Interviewer: What chemical problem does this site pose?

Designer: The target, a thioesterase domain-containing protein from Erythrobacteraceae, presents helices, strands and loops where hydrophobic side chains lie beside acidic ones and exposed backbone. A minibinder has to cover the greasy parts without stranding the polar groups. Every structure and binding effect discussed here is computed, not measured.

Interviewer: The target sequence is: MSDPRFHPPAGGLVPHMGITLADEGEGWLEAKMVIEQHHLRSGANALHAASMIALADSVCGFAAGQVLPEGAKGYTTIELKSNFLGTASEGTLIGRADADHLGRTTQVWSSIVTHQETGRKLALFRCTQMILY

The starting binder is: MSPEERRERIVEEARRKLRAARRNDPRMVDWVVEKAEEIIRKHPGWSLDIIVQLLALKMKRVGRIAAKALRELAEALRQ

Backbone model:
């Protein structure tokens, strides 16, 4: 049996949600998440809205981190908004992040969460990152 | 794990993936290692898995850009 002193809890939200990166390019990033039971609303055959936020927020955060201005020490999300347009109970979610504004003190990122198998938009997402110096 | 130990493990994992995937130009290996070290320095909180995934995507895109550039040059040189 593993000794807890030498195997601290692994994790964080990204691996817990099963979020992985799918593709990248200039000014954008894609991540994916295979839908599993713990992503669904309790007692319903539909995604919990927060599961889609977790994917969208994560892909935007990784995207922002790749294009920090010179001298930045970090960044943090100070605002987000999402609109939920549909749902799914199985398959794969794709979260695509695109840069809207890359300033010295703030960045704005948008994400669309799409159901890979059907092509349907399931959520719109936008966030603001405050750049820390 | 200390930040230095985490950095060393991430660099080691990146090298392992490069060797496992393809036999690469030594200059490309150096470039990937330099990029890995830059990402680690700028993002001490990012996991090894994410950093390695991102590096793999960047290498794939570099290959696509190089192939595209060569095709465009060949077209421009045709009579």
């Amino acid at each position: 049996m593993s000794d807890p002193r030498f195997h601290p809890p692994a994790g964080g939200l990204v691996p817990h949600m099963g979020i992985t990166l799918a593709d990248e390019g200039e000014g954008w990033l894609e991540a994916k998440m295979v839908i599993e039971q713990h992503h669904l609303r309790s007692g319903a055959n539909a995604l919990h809205a927060a599961s889609m936020i977790a994917l969208a927020d994560s892909v935007c955060g990784f995207a922002a981190g790749q294009v920090l201005p010179e001298g930045a020490k970090g960044y943090t999300t100070i605002e987000l908004k999402s609109n939920f347009l549909g749902t799914a109970s199985e398959g794969t979610l794709i979260g695509r992040a695109d840069a809207d504004h890359l300033g010295r003190t703030t960045q704005v990122w948008s994400s669309i969460v799409t159901h890979q198998e059907t092509g349907r938009k399931l959520a719109l997402f936008r966030c603001t990152q405050m750049i820390l110096y | 794990m200390s930040p230095e130990e985490r950095r060393e493990r991430i660099v080691e994992e990146a090298r392992r993936k490069l060797r496992a995937a393809r036999r690469n130009d030594p200059r490309m290996v150096d470039w990937v290692v330099e990029k890995a070290e830059e990402i680690i320095r700028k993002h001490p909180g990012w996991s090894l898995d994410i950093i390695v995934q991102l590096l793999a995507l960047k290498m794939k895109r570099v290959g696509r850009i190089a192939a595209k550039a060569l095709r465009e040059l060949a077209e421009a040189l045709r009579q």

Does the binder mutant Trp46→Met/Ile50→Thr/Gln53→Asn/Leu54→Gln sacrifice binding strength?

Designer: Yes, predicted strength is sacrificed. In the parent sequence, meaning the best design so far, loop residue Trp46 and helix 3 residues Ile50, Gln53 and Leu54 together cover target Thr20, Leu21, Phe62, Gly65 and Gln66. The mutant has no reliable placement. Smaller or more polar side chains probably cover this patch poorly, though no single mutation can be blamed.

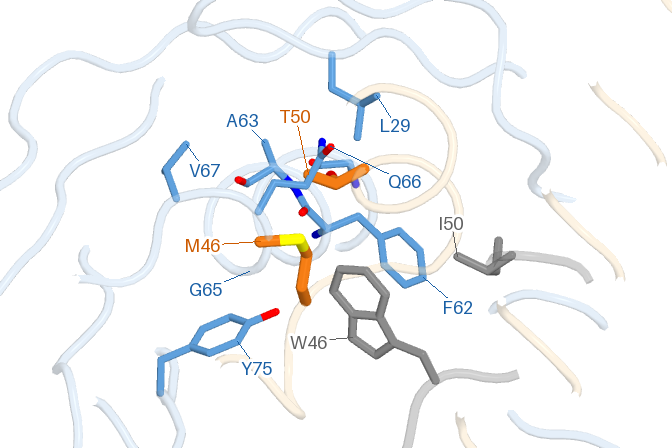
Ile50→Thr and Trp46→Met on the parent pose, with old side chains gray, new ones orange, and target residues including Phe62, Gly65 and Gln66 blue. In every panel, a dashed line is a polar contact in that particular model; the text goes by what most predictions agree on, which may be fewer bonds.

Interviewer: Is binding worse or better with Leu57→His?

Designer: Worse, as modelled. Leu57, on helix 3, lies across the target strand from Leu21 to Glu24, whereas histidine yields no trustworthy pose. A polar ring may fit there less well than an aliphatic group.

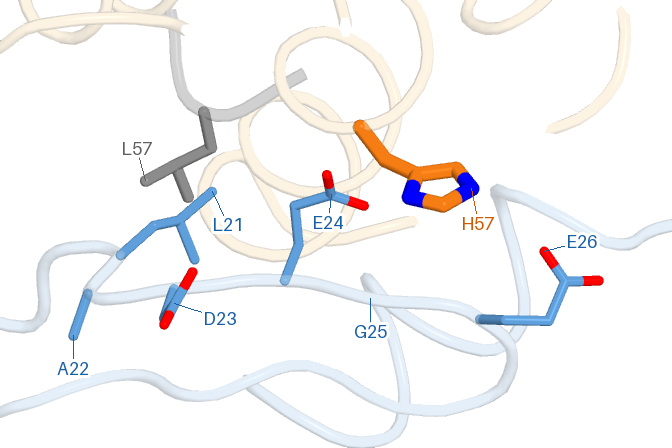
Leu57→His on the parent pose, beside target Leu21 through Glu26.

Interviewer: I wonder whether Leu57→Tyr makes a weaker binder.

Designer: Yes, a weaker one is predicted, and its position is uncertain. Tyrosine offers ample nonpolar surface, so the difficulty may be fitting a large, flat ring against that strand.

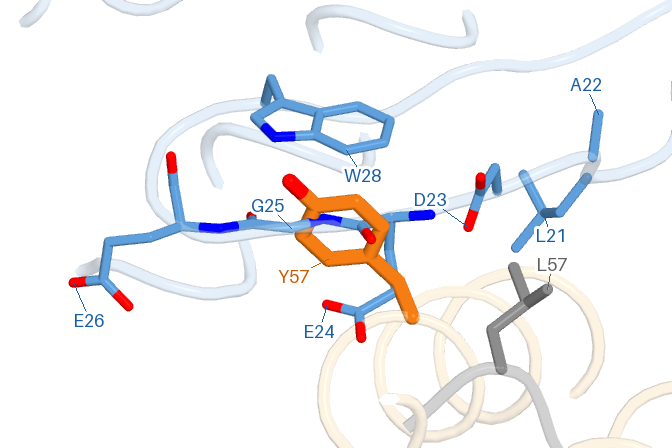
Leu57→Tyr on the parent pose, near target Leu21 through Glu26 and Trp28.

Interviewer: Claim: Gln53→Ala binds better than the parent sequence. Agree or disagree?

Designer: Disagree; it is expected to bind worse, with no dependable pose. Gln53 rests against target Thr20 and Leu21 and hydrogen-bonds to the latter's backbone. Alanine's methyl group cannot make that bond, which plausibly explains the loss.

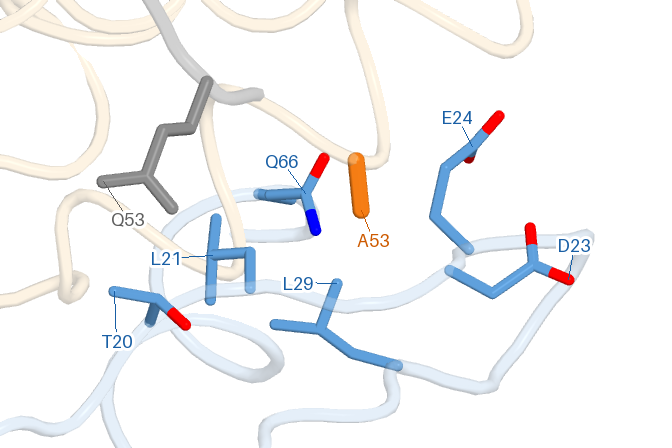
Gln53→Ala on the parent pose, near target Thr20 and Leu21.

Interviewer: Does His43→Asn sacrifice strength?

Designer: No, computed strength improves, and the mutation is kept. Both side chains at this loop position touch target Gly65 and hydrogen-bond to its backbone. Elsewhere, binder Lys58 gains packing and a salt bridge with target Glu24. The smaller amide may let the binder settle more favorably while preserving the bond.

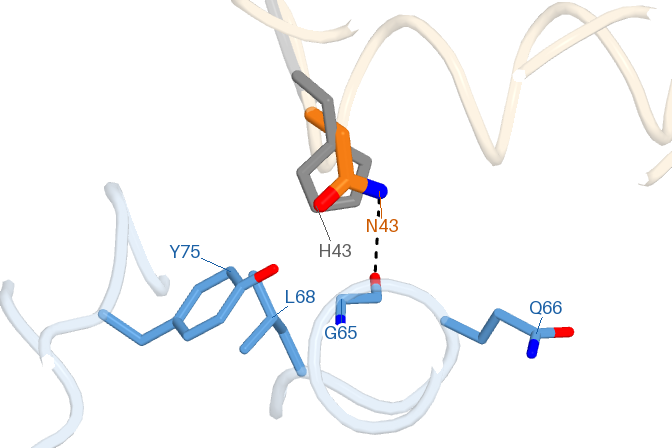
His43→Asn with target Gly65, Gln66, Leu68 and Tyr75.

Interviewer: Is binding worse or better with Gly63→Asn?

Designer: Far better in the prediction, so it joins the parent sequence. Neither residue at this loop position holds a target contact, but the pose moves. Binder Lys60 gains a salt bridge to target Asp23, Arg61 bonds to the backbone of target Glu24, and Arg78 meets target Thr20, while Lys58 loses its packing against target Glu24. The effect looks indirect, perhaps through the loop's shape.

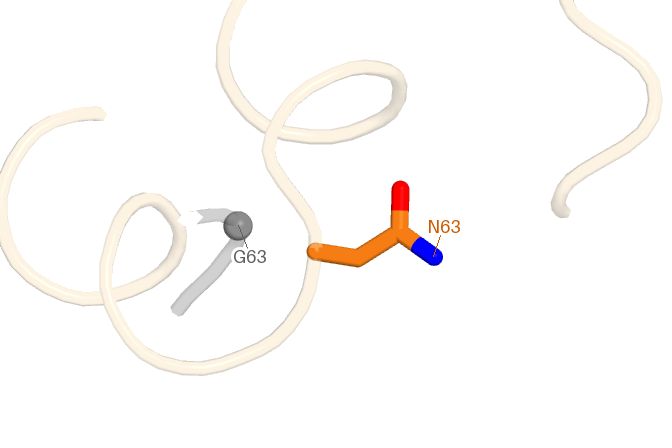
Gly63→Asn with the old binder laid onto the new pose and no target residue close enough to draw.

Interviewer: Might you tell me whether Asn43→His/Pro44→Ala/Trp46→Tyr/Ile50→Trp weakens the binder?

Designer: Yes, it is predicted to be much weaker. Trp50 reaches target Val14, Ile19 and Leu21 as well as Phe62, but the binder shifts. His43 lacks the bond to target Gly65, Tyr46 trades packing there for a bond to target Phe62's backbone, and Ala44 makes no lasting contact. Wider contact at one position does not ensure a better interface.

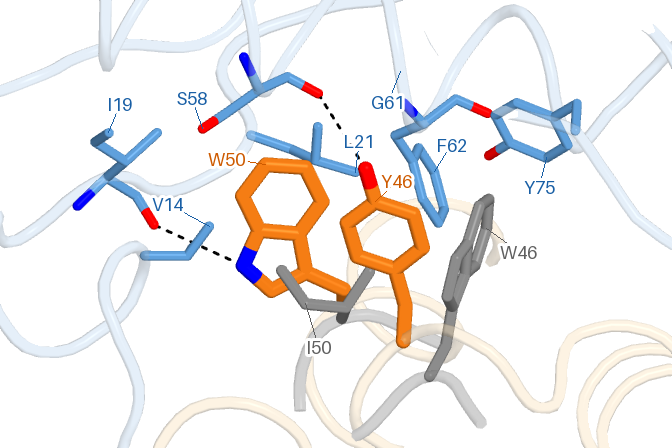
Trp46→Tyr and Ile50→Trp with target Val14, Ile19, Leu21 and Phe62.

Interviewer: Claim: Leu57→Val improves on the parent sequence. Agree or disagree?

Designer: Disagree; modelled binding is far worse, and no credible pose emerges. Valine is shorter and less helix-friendly than leucine, and with these particular neighbors it may fail to hold the target strand from Leu21 to Glu24.

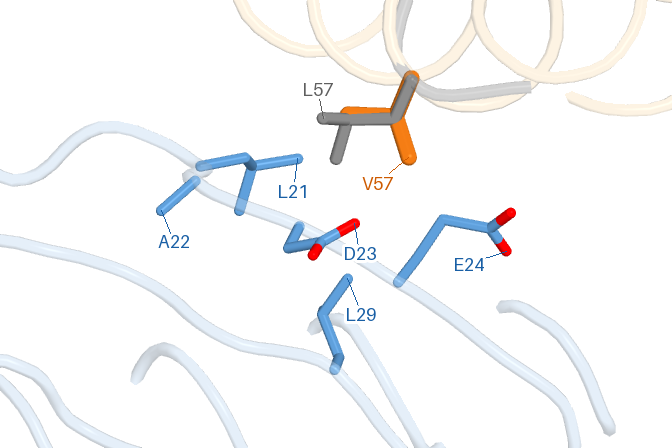
Leu57→Val on the parent pose, beside target Leu21 through Glu24 and Leu29.

Interviewer: Does Trp46→Tyr alone sacrifice strength?

Designer: Yes, a great deal of predicted strength. Tyrosine stays against target Phe62 and adds hydrogen bonds to its backbone and to target Tyr75, but leaves target Gly65. Glycine exposes a flat stretch of helix, which the broader indole probably covers better.

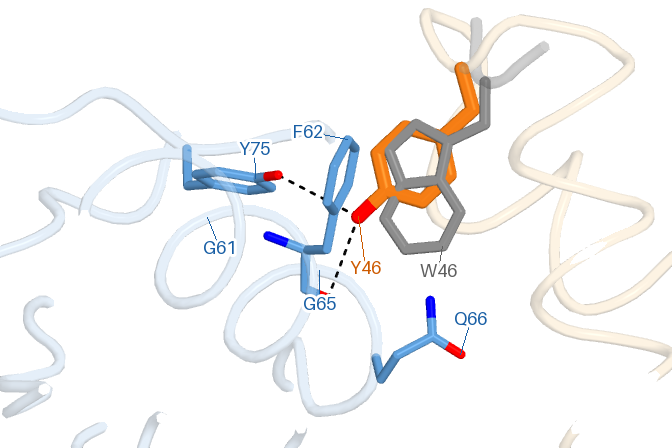
Trp46→Tyr with target Phe62, Gly65 and Tyr75.

Interviewer: Is binding worse or better with Pro44→Leu?

Designer: Worse, by computation. Unlike proline, leucine at this loop position touches target Gly65 and Tyr75, and in the altered pose Ile50 reaches target Val14. However, Asn43 and Arg61 lose their hydrogen bonds to the target backbone, which may outweigh the new packing.

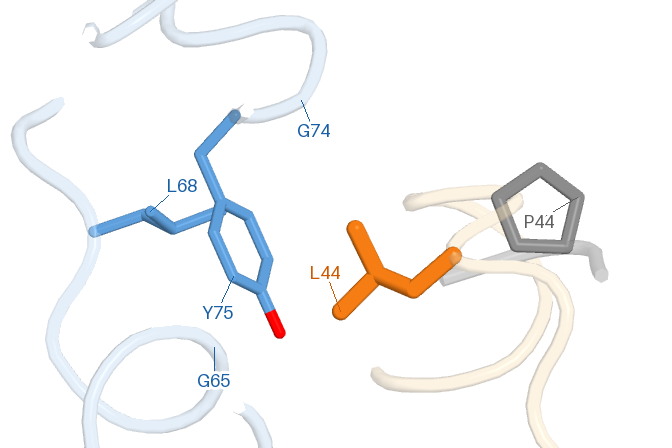
Pro44→Leu with the old binder laid onto the new pose, near target Gly65 and Tyr75.

Interviewer: I wonder whether Gly45→Asp weakens binding.

Designer: Not weaker, just about equivalent in the prediction. Neither loop residue steadily engages the target, and the parent sequence keeps glycine.

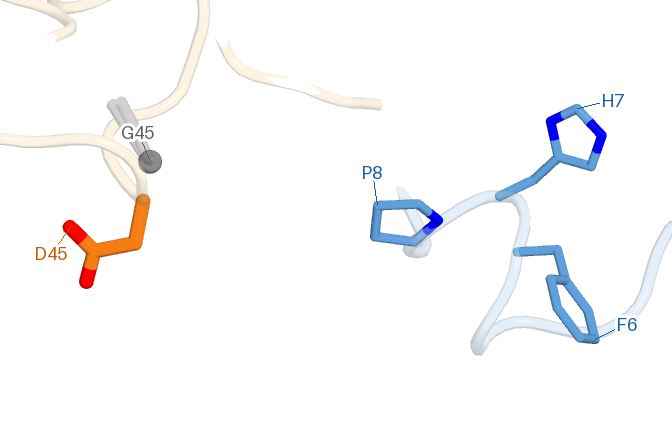
Gly45→Asp with target Phe6, His7 and Pro8.

Interviewer: Claim: Arg41→Gly/Asn43→Tyr/Gly45→Asp/Trp46→Asp is a better binder. Agree or disagree?

Designer: Disagree; it is predicted to bind far worse and cannot be placed reliably. It replaces Asn43, which bonds to target Gly65, and puts a charge where Trp46 covers target Phe62. Arg41 has no regular target partner, but glycine could loosen helix 2. These effects cannot be separated.

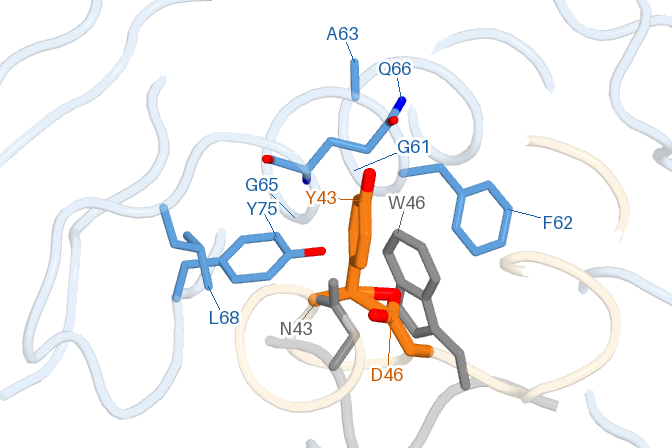
Asn43→Tyr and Trp46→Asp on the parent pose, near target Phe62, Gly65 and Tyr75.

Interviewer: Does Asn43→Arg/Gln53→Met/Leu54→Ala/Lys58→Arg sacrifice strength?

Designer: Yes, expected strength falls sharply, leaving no convincing pose. The parent's Asn43 and Gln53 bond to target backbone, Leu54 lies against target Leu21 and Gln66, and Lys58 links target Glu24 and Gln66. Methionine lacks glutamine's amide, alanine lacks leucine's reach, and the arginines add bulk, so several losses may combine.

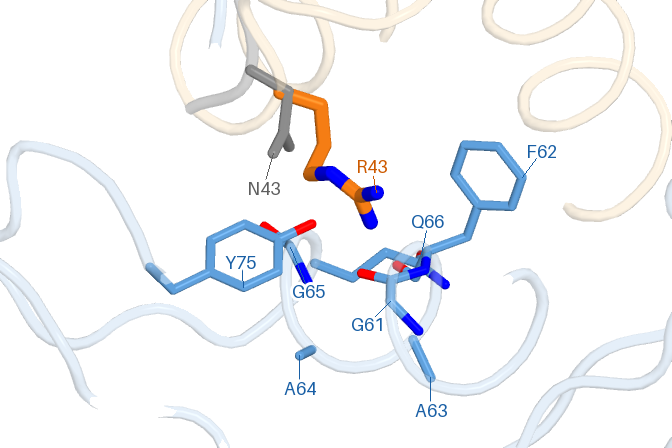
Asn43→Arg on the parent pose, near target Gly61 through Gln66 and Tyr75.

Interviewer: Is binding worse or better with Arg6→Tyr/Ala14→Ile/Leu57→Val/Lys60→Gln?

Designer: Better, as predicted, and all four enter the parent sequence. On helix 1, Tyr6 lies against target Phe6, Pro8 and Pro9, ring-shaped partners that arginine does not engage, while Ile14 stays off the interface. Gln60 replaces a salt bridge with hydrogen bonds to target Asp23 and the backbone of target Ala22. As the pose shifts, Trp46 bonds to target Tyr75 and Ile50 reaches target Val14, though Arg61's backbone bond and Arg78's contact disappear.

Val57, so damaging alone, now touches the same strand residues as leucine. Its fit apparently depends on the accompanying mutations, and none of the four can take sole credit.

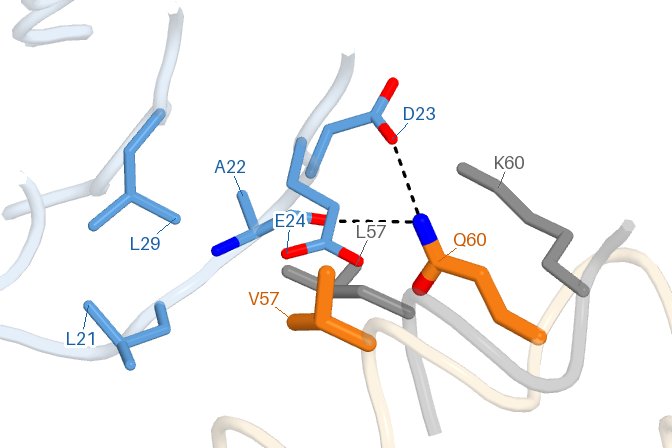
Leu57→Val and Lys60→Gln with target Leu21 through Glu24 and Leu29.

Interviewer: Might you tell me whether Pro26→Glu makes a weaker binder?

Designer: Not weaker; the computed result is about the same. This helix 2 position holds no target contact with either residue, and proline stays.

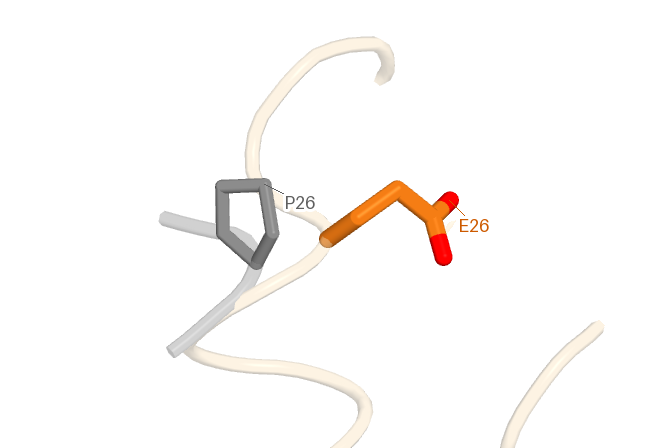
Pro26→Glu, with no target residue near enough to draw.

Interviewer: Claim: Tyr6→Met/Arg9→Trp/Ser47→Leu/Ile50→Arg beats the parent sequence. Agree or disagree?

Designer: Disagree; predicted binding is far worse, with no settled pose. The mutant removes Tyr6's ring and puts a charge where Ile50 meets hydrophobic target Val14 and Phe62. Both are plausible causes, though unproven. In the parent, Arg9 only grazes target Asp3 and Phe6, and Ser47 has no stable contact.

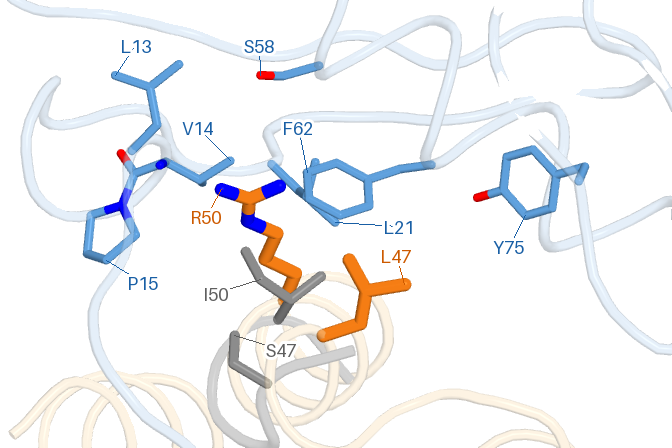
Ile50→Arg and Ser47→Leu on the parent pose, near target Val14, Pro15 and Phe62.

Interviewer: Does Gln60→Lys/Asn63→Asp/Lys68→Glu/Arg71→Glu sacrifice strength?

Designer: Yes, modelled strength drops. Lys60 keeps the bond to target Ala22 but not to target Asp23. Binder positions 63 and 68 remain out of contact, and 71 loses a faint touch on the strand. The shifted pose restores Arg61's backbone bond but costs contacts with target Pro8, Val14 and Tyr75. Added negative charge may be unwelcome near an acidic strand.

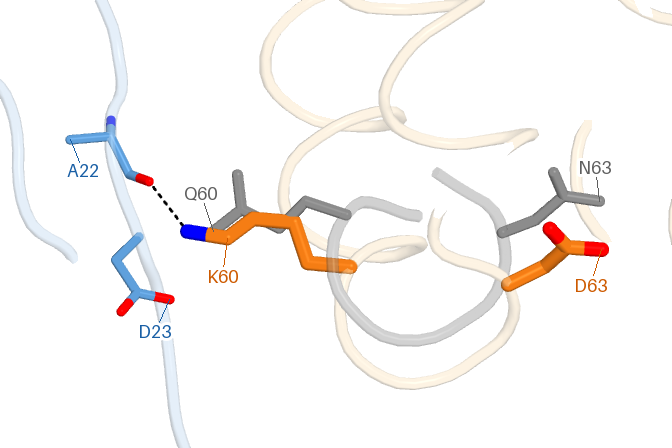
Gln60→Lys and Asn63→Asp with target Ala22 and Asp23.

Interviewer: Is binding worse or better with Asn43→Gln/Trp46→Tyr/Val57→Leu/Ile65→Glu?

Designer: Worse, in the prediction. The longer Gln43 touches target Tyr75 instead of bonding to target Gly65, which Tyr46 also leaves while gaining a bond to target Gly61's backbone. Leu57 and Gln60 both miss target Ala22, and Glu65, on helix 4, finds no partner. The grip seems to loosen on both helix and strand.

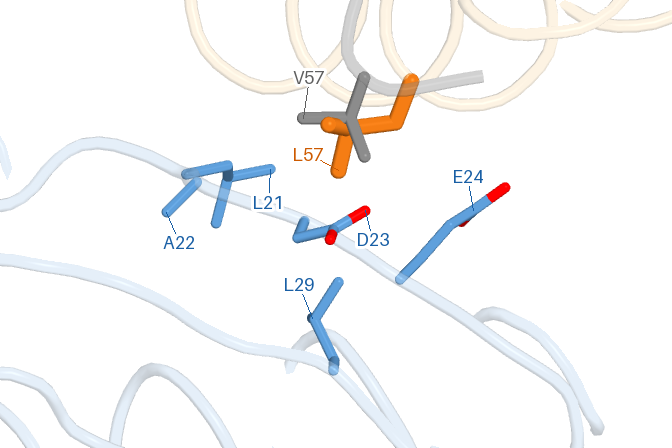
Val57→Leu with target Leu21 through Glu24 and Leu29.

Interviewer: I wonder whether Trp46→Tyr alone weakens this parent sequence.

Designer: Yes, weaker binding is expected. Tyrosine keeps the contact with target Phe62 and the bond to target Tyr75, but the pose moves. Like every Tyr46 before it, it loses packing against target Gly65, supporting the idea that the indole's breadth matters.

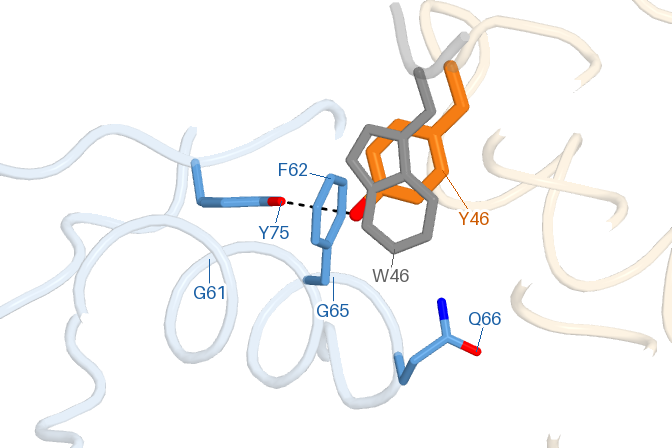
Trp46→Tyr with target Gly61, Phe62, Gly65, Gln66 and Tyr75.

Interviewer: Which design is best overall?

Designer: The one carrying Arg6→Tyr/Ala14→Ile/His43→Asn/Leu57→Val/Lys60→Gln/Gly63→Asn. It is predicted to bind far better than the start, with a confidently modelled interface.

Its sequence is: MSPEEYRERIVEEIRRKLRAARRNDPRMVDWVVEKAEEIIRKNPGWSLDIIVQLLAVKMQRVNRIAAKALRELAEALRQ

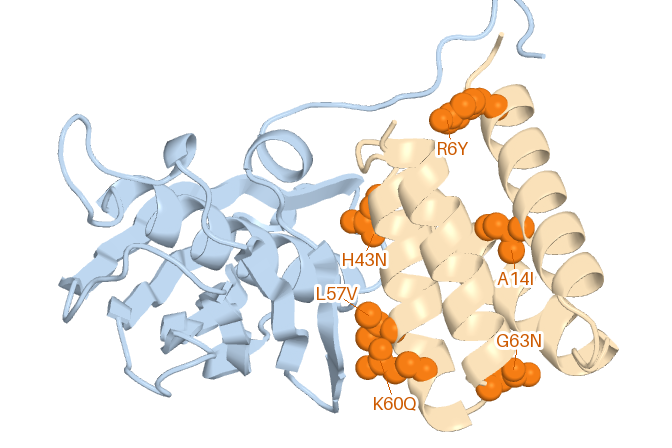
The whole final complex, with the target pale blue, the binder pale orange, and side chains that differ from the start as orange spheres.

Interviewer: What does this target want from a binder?

Designer: The predictions favor a hydrophobic center: tryptophan at binder position 46 over target Phe62 and Gly65, isoleucine at 50 against target Val14 and Phe62, and leucine at 54 against target Leu21 and Gln66. Position 57 suits an aliphatic side chain along the strand, with valine succeeding only alongside other mutations.

Around that center, they favor amides that bond to backbone: Asn43 to target Gly65, Gln53 to target Leu21, and Gln60 to target Ala22. Binder Lys58 and Arg61 pair with target Glu24 and Asp23 respectively, and Tyr6 extends the interface to target Phe6, Pro8 and Pro9. Binder Asn63 helps without steady contact.

They argue against shrinking Trp46 or Gln53, placing histidine or tyrosine at 57, and trading backbone hydrogen bonds for extra packing. Charges at 46 or 50 and added acids around helix 4 also look unfavorable, though that evidence comes only from combined mutations.